Side-chain changes in a nanobody against an AraC family regulator

The target is an AraC family transcriptional regulator from Burkholderiaceae, possibly a single domain of it: MNQTNLIDALAYIEANFDKTVSLAQLATLSALSVSRFATVFRQQVGLSPYRYICELRVRRAQTLLLAGVPGSVVASEVGFFDQSHLARHFKRFCGMTPSAFVERARDKARSAERDAGLRKRFVQTGPRLFAFDDAHVA

The starting binder is this nanobody: EVQLVESGGGLVQPGGSLRLSCAASGFLFPAFAMSWVRQAPGKGLEWIGRIRFSTITDYNPSLKSLVTISRDNSKNTLYLQMNSLRAEDTATYYCARVGLGRDGMDYWGQGTTVTVSS

Here is the predicted structure of the unmutated complex.
């Protein structure tokens, strides 16, 4: 019921986050006023619509950067105004600049290639089991 | 309250297939990327993969040919299909919600155990 009200807006964001996305359009898809949409979205998702869109843009930017696309092209491709706009949001999400991100990944790739005979498991640095994640126990 | 409940584990023969499910409640499931993670006995956590709203997926490269992650947003359910299972795939399998605004997972299920043995 409440999830149904936001499903069309979420689908629209997934399809269009690399372009201009207006709150008025998302609100219309949800049959809500703009003010009500922003409130409901933050309550149900935990981020404002703008920050949610920026996170999607940064995640796609990571993929393009690792594929060798220059940062100036990446910024416009994922919907940021320019490289500075991309870098600000990228650092907020990833904790490092886009160039540092690429350099770290390049160093890891060289190490992995060198150690091709040693199997390495990819373990995302994710939350521990909930019994061991004391930051979220409360 | 966020809840993630895995099911579908059990005993399976080598070469067999198994589909795990994760029922999600207490949050807007379609808004979140979801992951599968496993832990073999006495080993560390091994990330399997991540799926976004629809079909956009990222896999652990070493497991990509063995697994398929899917989701049904209308049923708030995440799936893991595993094929050609081997004894080394014996593990507890967890679903986890990917946290917003950071890398990593913020909520985990209790896990379901898969045992591959003849």
């Amino acid at each position: 019921m409440n999830q149904t009200n936001l499903i069309d807006a979420l689908a629209y964001i997934e399809a269009n986050f690399d372009k201009t996305v207006s709150l008025a359009q998302l609100a219309t898809l949800s049959a809500l006023s703009v003010s009500r949409f922003a409130t409901v979205f933050r309550q149900q998702v935990g981020l404002s619509p703008y920050r949610y869109i920026c996170e999607l843009r940064v995640r796609r930017a990571q993929t393009l950067l690792l594929a060798g696309v220059p940062g100036s092209v990446v910024a416009s491709e994922v919907g940021f105004f320019d490289q500075s706009h991309l870098a600000r949001h990228f650092k907020r999400f990833c904790g490092m600049t886009p160039s540092a991100f690429v350099e770290r990944a390049r160093d890891k790739a060289r190490s992995a290639e060198r150690d091709a005979g040693l199997r390495k498991r990819f373990v995302q640095t994710g939350p521990r089991l909930f019994a061991f994640d004391d930051a979220h126990v409360a | 309250e966020v809840q993630l409940v895995e099911s579908g584990g059990g005993l399976v023969q080598p070469g067999g297939s198994l589909r795990l499910s994760c029922a999600a409640s207490g949050f807007l499931f379609p808004a979140f990327a979801m992951s599968w993670v496993r832990q073999a006995p006495g080993k560390g956590l091994e990330w399997i993969g991540r799926i976004r709203f629809s079909t956009i997926t990222d896999y652990n490269p070493s497991l990509k040919s063995l697994v398929t992650i899917s989701r049904d947003n209308s049923k708030n359910t995440l799936y893991l299909q595993m094929n050609s299972l081997r004894a080394e795939d014996t593990a507890t399998y967890y679903c986890a919600r990917v946290g917003l605004g950071r890398d990593g997972m913020d909520y985990w299920g209790q896990g379901t155990t898969v045992t591959v043995s003849s």

The site is mostly helical, with nonpolar and aromatic target residues such as Leu10, Val45 and Tyr52 alongside charged ones such as Glu14, Glu55 and Arg59. Numbering runs sequentially along each chain and follows no antibody scheme. All structures and outcomes here come from computation, with nothing measured in the laboratory. Each variant is made from, and compared with, the best design so far, called the baseline.

What does L28S do in CDR1? Predicted affinity decreases sharply. The binder's Leu28 rests against the target's Leu6 and Leu10, whereas the serine variant cannot be placed reliably. A small polar side chain probably covers these leucines poorly.

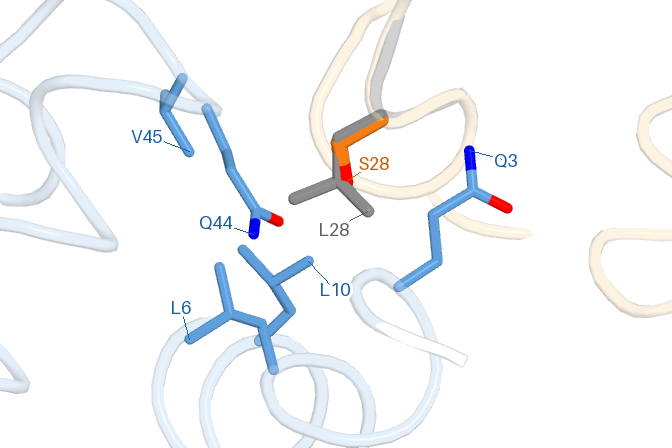
L28S is laid onto the baseline pose near target Leu6 and Leu10, with the old side chain gray, the new one orange and target residues blue. Here and below, any dashes link polar atoms that lie close in one sampled model; a bond that most other predictions lack is treated as absent in the text.

How do F29P, A31R and G99K fare together? They bring a predicted loss, with no dependable pose. In the baseline, the binder's Ala31 fits against target Leu10 and Val45 and hydrogen-bonds through its backbone to target Tyr52, while its Phe29 and Gly99 make little contact. Arginine may crowd alanine's place, but any of the three changes could be responsible.

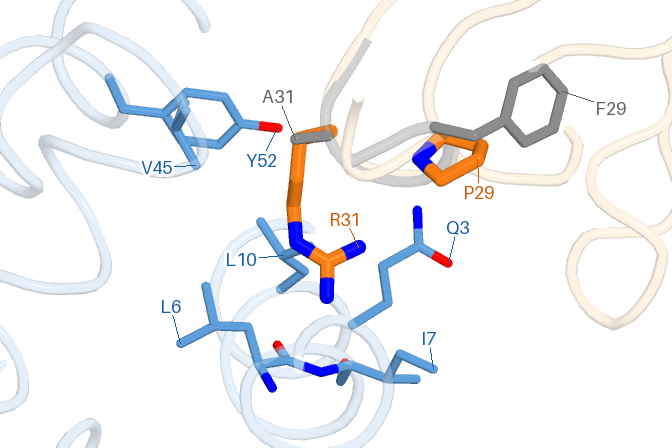
A31R and F29P are overlaid on the baseline pose beside target Leu10, Val45 and Tyr52.

What follows from R52Q in CDR2 with G101D in CDR3? Predicted affinity increases, and this variant becomes the baseline. The binder's Arg52 lies near the target's Arg59, and glutamine replaces that likely repulsion with a hydrogen bond. Binder position 101 gives up a backbone hydrogen bond to target Glu55 and sets a negative charge beside it. The pose also shifts, letting binder Ser54 hydrogen-bond to target Glu14. Chemistry points to Gln52, though this pair alone cannot assign the credit.

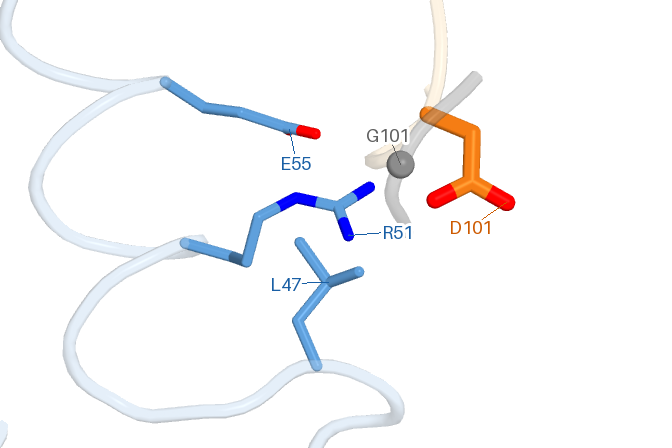
G101D appears with target Leu47, Arg51 and Glu55.

What if Q52R is now made alone? The predicted loss is large, and the pose becomes uncertain. Arginine removes the glutamine that bonds to target Arg59 and presumably restores the repulsion. Since the binder keeps Asp101, this comparison isolates the value of Gln52.

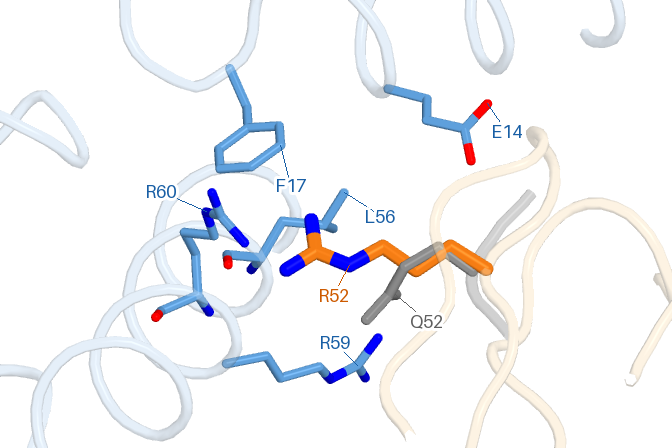
Q52R is superimposed on the baseline pose near target Glu14, Arg59 and Arg60.

How does Q52L compare with the baseline? Predicted affinity falls steeply, and no trustworthy pose emerges. Leucine is uncharged, but its side chain cannot hydrogen-bond to target Arg59. Removing the positive charge therefore seems insufficient, and the position appears to need a polar acceptor.

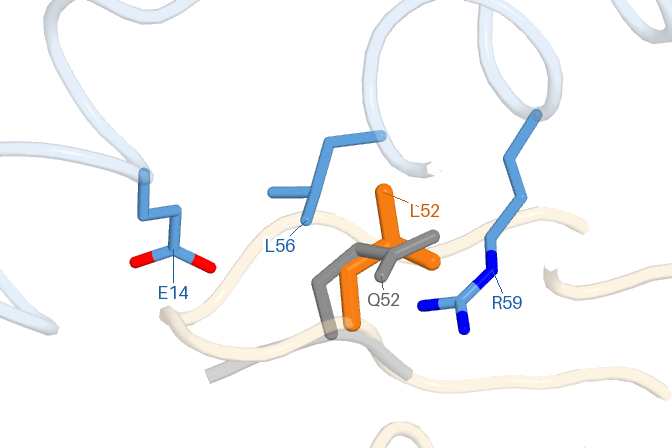
Q52L is placed on the baseline pose with target Glu14, Leu56 and Arg59.

What comes of L100K, R102E and Y107L in CDR3? The result is a large predicted loss, without a reliable placement. The binder's Leu100 nestles among target Val45, Leu47 and Tyr52, while its Arg102 and Tyr107 only graze the target. Putting a charge in that nonpolar patch is a plausible cause, though it is not isolated here.

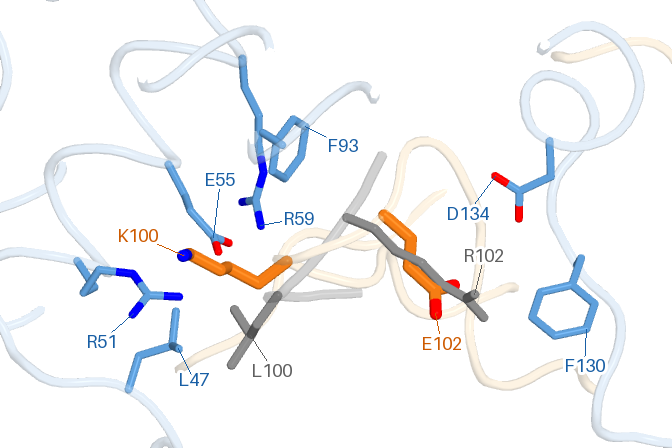
L100K and R102E are laid over the baseline pose near target Leu47, Glu55 and Phe93.

How does the binder respond to S54Y with L100D? Its predicted affinity decreases greatly, and its pose is unresolved. Tyrosine replaces the serine that hydrogen-bonds to target Glu14, and aspartate replaces the leucine that meets target Val45, Leu47 and Tyr52. Either added bulk or the cost of burying a charge could account for the loss.

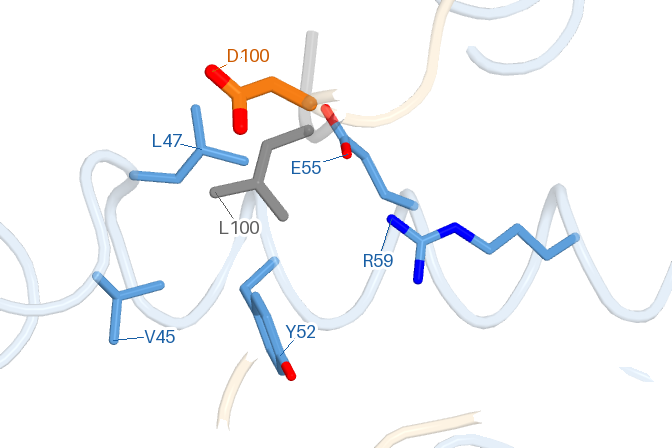
L100D is overlaid on the baseline pose among target Val45, Leu47 and Tyr52.

What is the effect of D103S in CDR3? Predicted affinity drops a long way. The binder's Asp103 hydrogen-bonds to target Gln62, pairs backbone to backbone with target Phe93, and lies against that residue and neighboring Cys94. In a shifted pose, serine merely brushes target Phe93 and Arg128, and binder Gly99 loses its backbone bond to target Arg59. Aspartate probably anchors this loop.

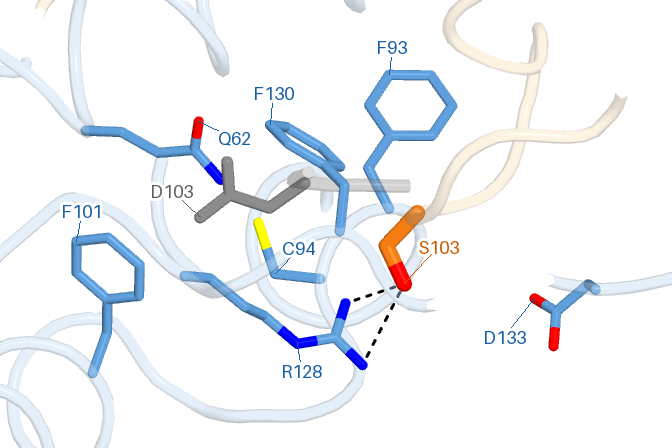
D103S is shown with target Gln62, Phe93, Cys94 and Arg128.

Where do I56N, G99A and D101G lead? They give a predicted gain, and all three enter the baseline. The binder's Gly101 recovers its backbone hydrogen bond to target Glu55, no longer setting one acid beside another. Binder Ala99 keeps the backbone bond to target Arg59. Binder Asn56 keeps the one to target Glu14 but loses isoleucine's packing there and on target Phe17, and as the pose moves, binder Ser54 loses a bond to Glu14. Relief of repulsion at position 101 is a reasonable explanation, although the three effects cannot be separated.

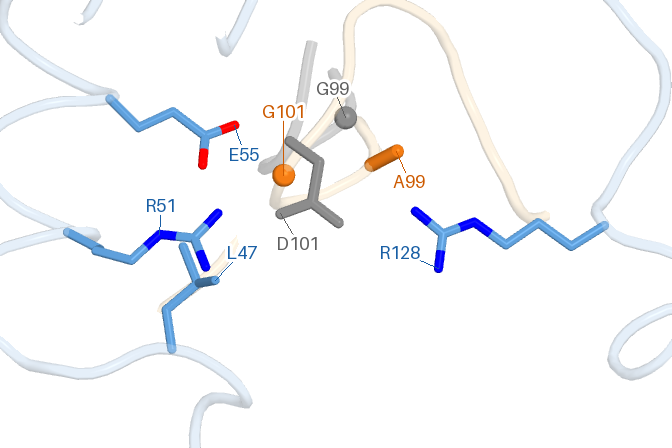
D101G and G99A appear with target Leu47, Arg51, Glu55 and Arg128.

What does F53D do in CDR2? Predicted affinity decreases. The binder's Phe53 lies across target Leu10, Ala11 and Glu14, whereas aspartate offers no such covering and brings a like charge near Glu14. The pose adjusts, adding contacts that include a hydrogen bond from binder Gln52 to target Glu14, but these apparently do not compensate.

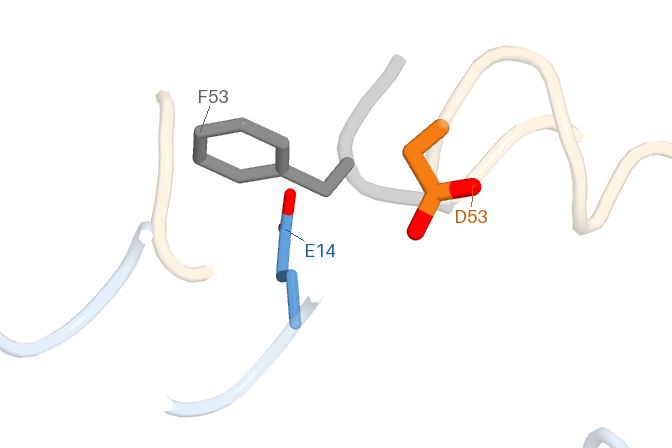
F53D is shown by target Glu14, with the old binder laid onto the new pose.

What happens with F29M and A31L? A large predicted loss follows, with no credible pose. The binder's Phe29 has no consistent target contact, while its Ala31 sits against target Leu10 and Val45. Both arginine and leucine at position 31 accompany losses, which suggests limited room. Each comes with a change at position 29, however, and that could disturb the loop itself.

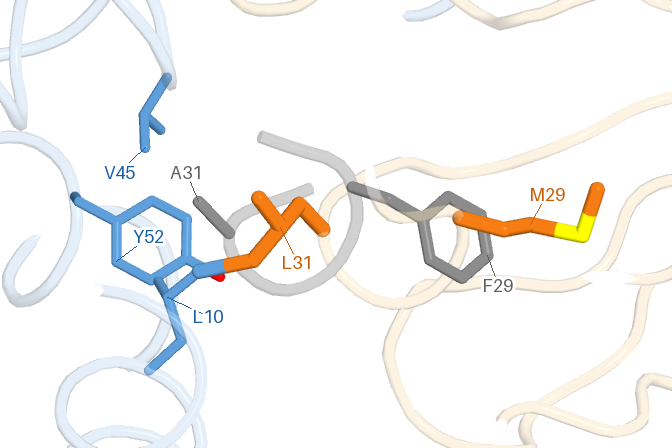
A31L and F29M are drawn with target Leu10, Val45 and Tyr52.

How do A33R and L100F fare? Predicted affinity is much lower, and the variant's placement is uncertain. The binder's Ala33 just reaches target Arg59, so arginine there could add crowding and repulsion. Phenylalanine keeps binder position 100 nonpolar but may fit target Val45, Leu47 and Tyr52 less well than leucine. Neither change can be blamed alone.

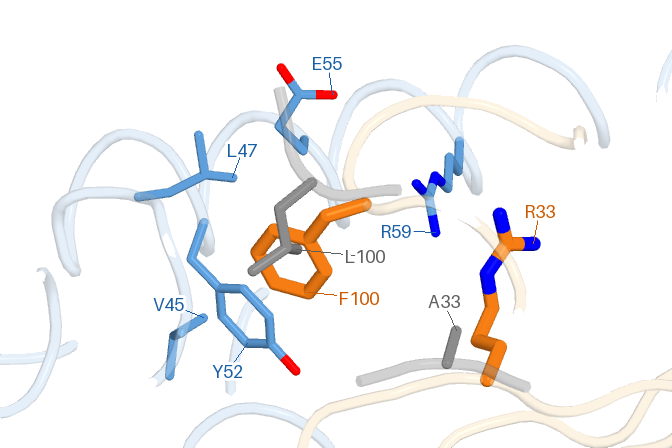
L100F and A33R appear with target Val45, Leu47, Tyr52 and Arg59.

What is the effect of L28Y? Predicted affinity increases, making this variant the baseline. In the preceding pose, the binder's Leu28 touches target Gln3 and Gln44. Tyrosine lies against target Gln3, Leu6 and Leu10 and hydrogen-bonds to the backbone of Gln3. With the accompanying shift, binder Phe53 reaches target Ile7 and binder Ser54 regains its bond to target Glu14. A broad ring with a polar tip seems to suit this surface, which agrees with the predicted loss for the much smaller serine.

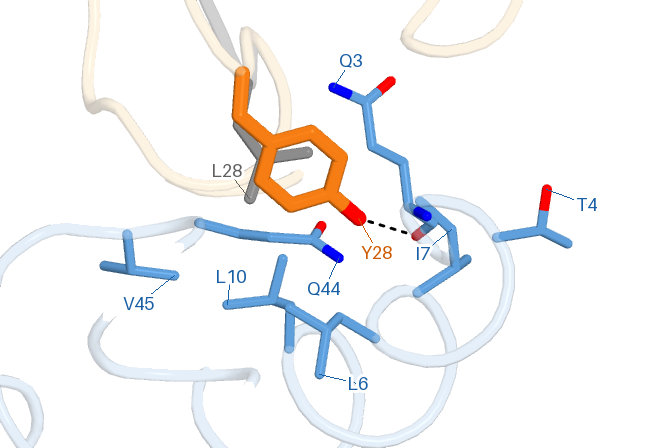
L28Y is shown beside target Gln3, Leu6, Leu10 and Gln44.

What do P30L and M105K do together? They cause a steep predicted loss and leave no dependable pose. The binder's Pro30 contacts target Ile7, and its Met105 contacts target Phe132. Replacing proline may loosen CDR1, and lysine may be a poorer partner for the aromatic ring, but their shares are unknown.

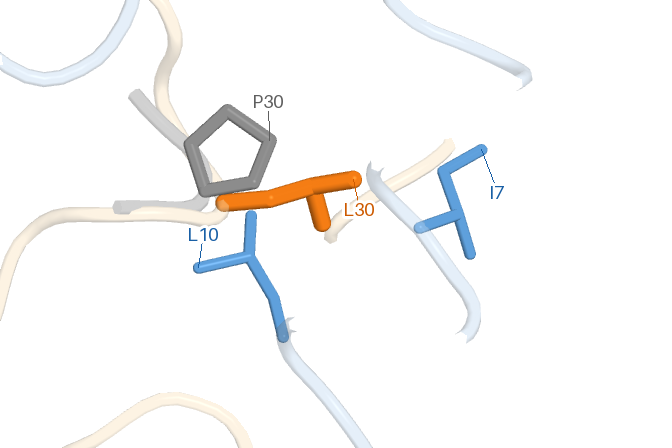
P30L is drawn with target Ile7 and Leu10.

What results from F53I, T55Q and Y107N? Predicted affinity decreases sharply, and the complex cannot be modelled with confidence. The binder's Phe53 spans target Ile7, Leu10, Ala11 and Glu14, its Thr55 bonds to Glu14 through the backbone, and its Tyr107 has no lasting target contact. Branched isoleucine may cover the helix less well than a flat ring, though the other changes could also matter.

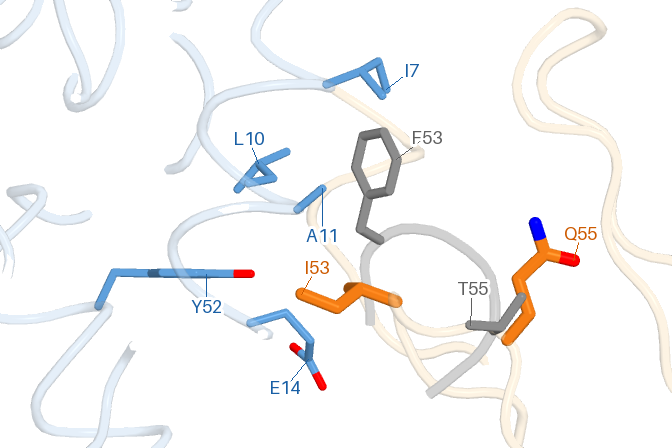
F53I and T55Q appear near target Ile7, Leu10, Ala11 and Glu14.

How does L100K fare on its own? It gives a predicted loss. Lysine still touches target Val45 and Leu47, probably through its hydrocarbon stem, but lacks leucine's contact with target Tyr52. As the pose shifts, binder Ala31 loses its contacts with target Leu10 and Tyr52, and binder Ser54 loses a bond to target Glu14. A new hydrogen bond from binder Asn56 to target Arg60 apparently falls short of making up for them.

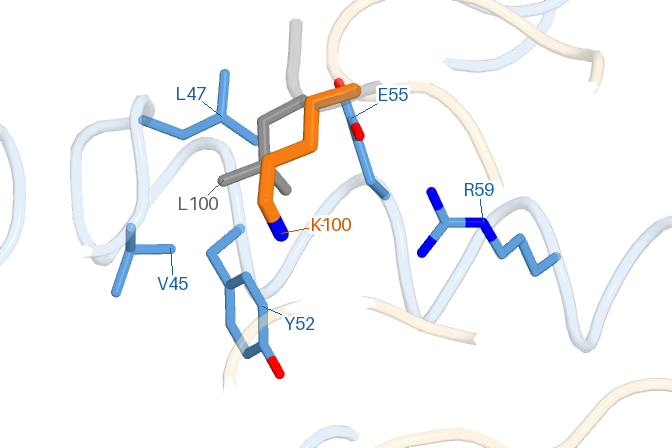
L100K is shown among target Val45, Leu47 and Tyr52.

The best design overall carries L28Y, R52Q, I56N and G99A, with position 101 back at glycine. Its interface is modelled with confidence, and its predicted affinity is far above that of the start.

Its sequence is: EVQLVESGGGLVQPGGSLRLSCAASGFYFPAFAMSWVRQAPGKGLEWIGRIQFSTNTDYNPSLKSLVTISRDNSKNTLYLQMNSLRAEDTATYYCARVALGRDGMDYWGQGTTVTVSS

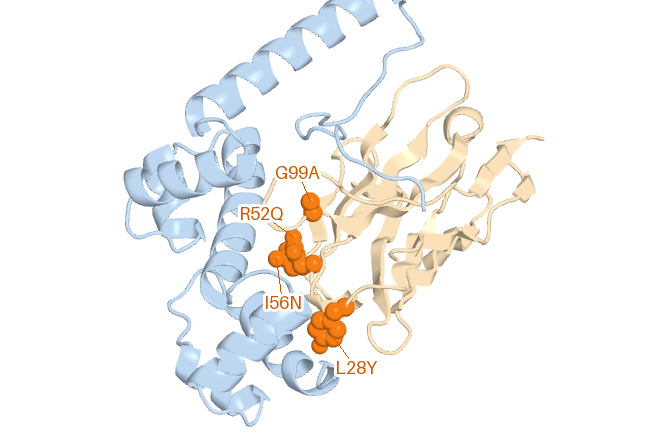
The whole final complex shows the target in pale blue and the binder in pale orange, with side chains that differ from the start as orange spheres.

Against the target's nonpolar surfaces, the predictions favor a binder with Tyr28 on target Leu6 and Leu10, Phe53 along the same helix, and Leu100 among target Val45, Leu47 and Tyr52. They also lean toward keeping the binder's Pro30, small Ala31 and Met105, though that evidence comes only from combined changes.

For the polar contacts, they favor a neutral acceptor, Gln52, facing target Arg59, and Asp103 engaging target Gln62 and Phe93. The best model also bonds the backbone of binder residues 53 to 56 to target Glu14, and that of Gly101 to target Glu55. The predictions argue against like charges beside target Arg59, Glu14 and probably Glu55, against small polar or charged side chains at the binder's main packing positions, and against exchanging the hydrogen bond at position 52 for a purely nonpolar side chain.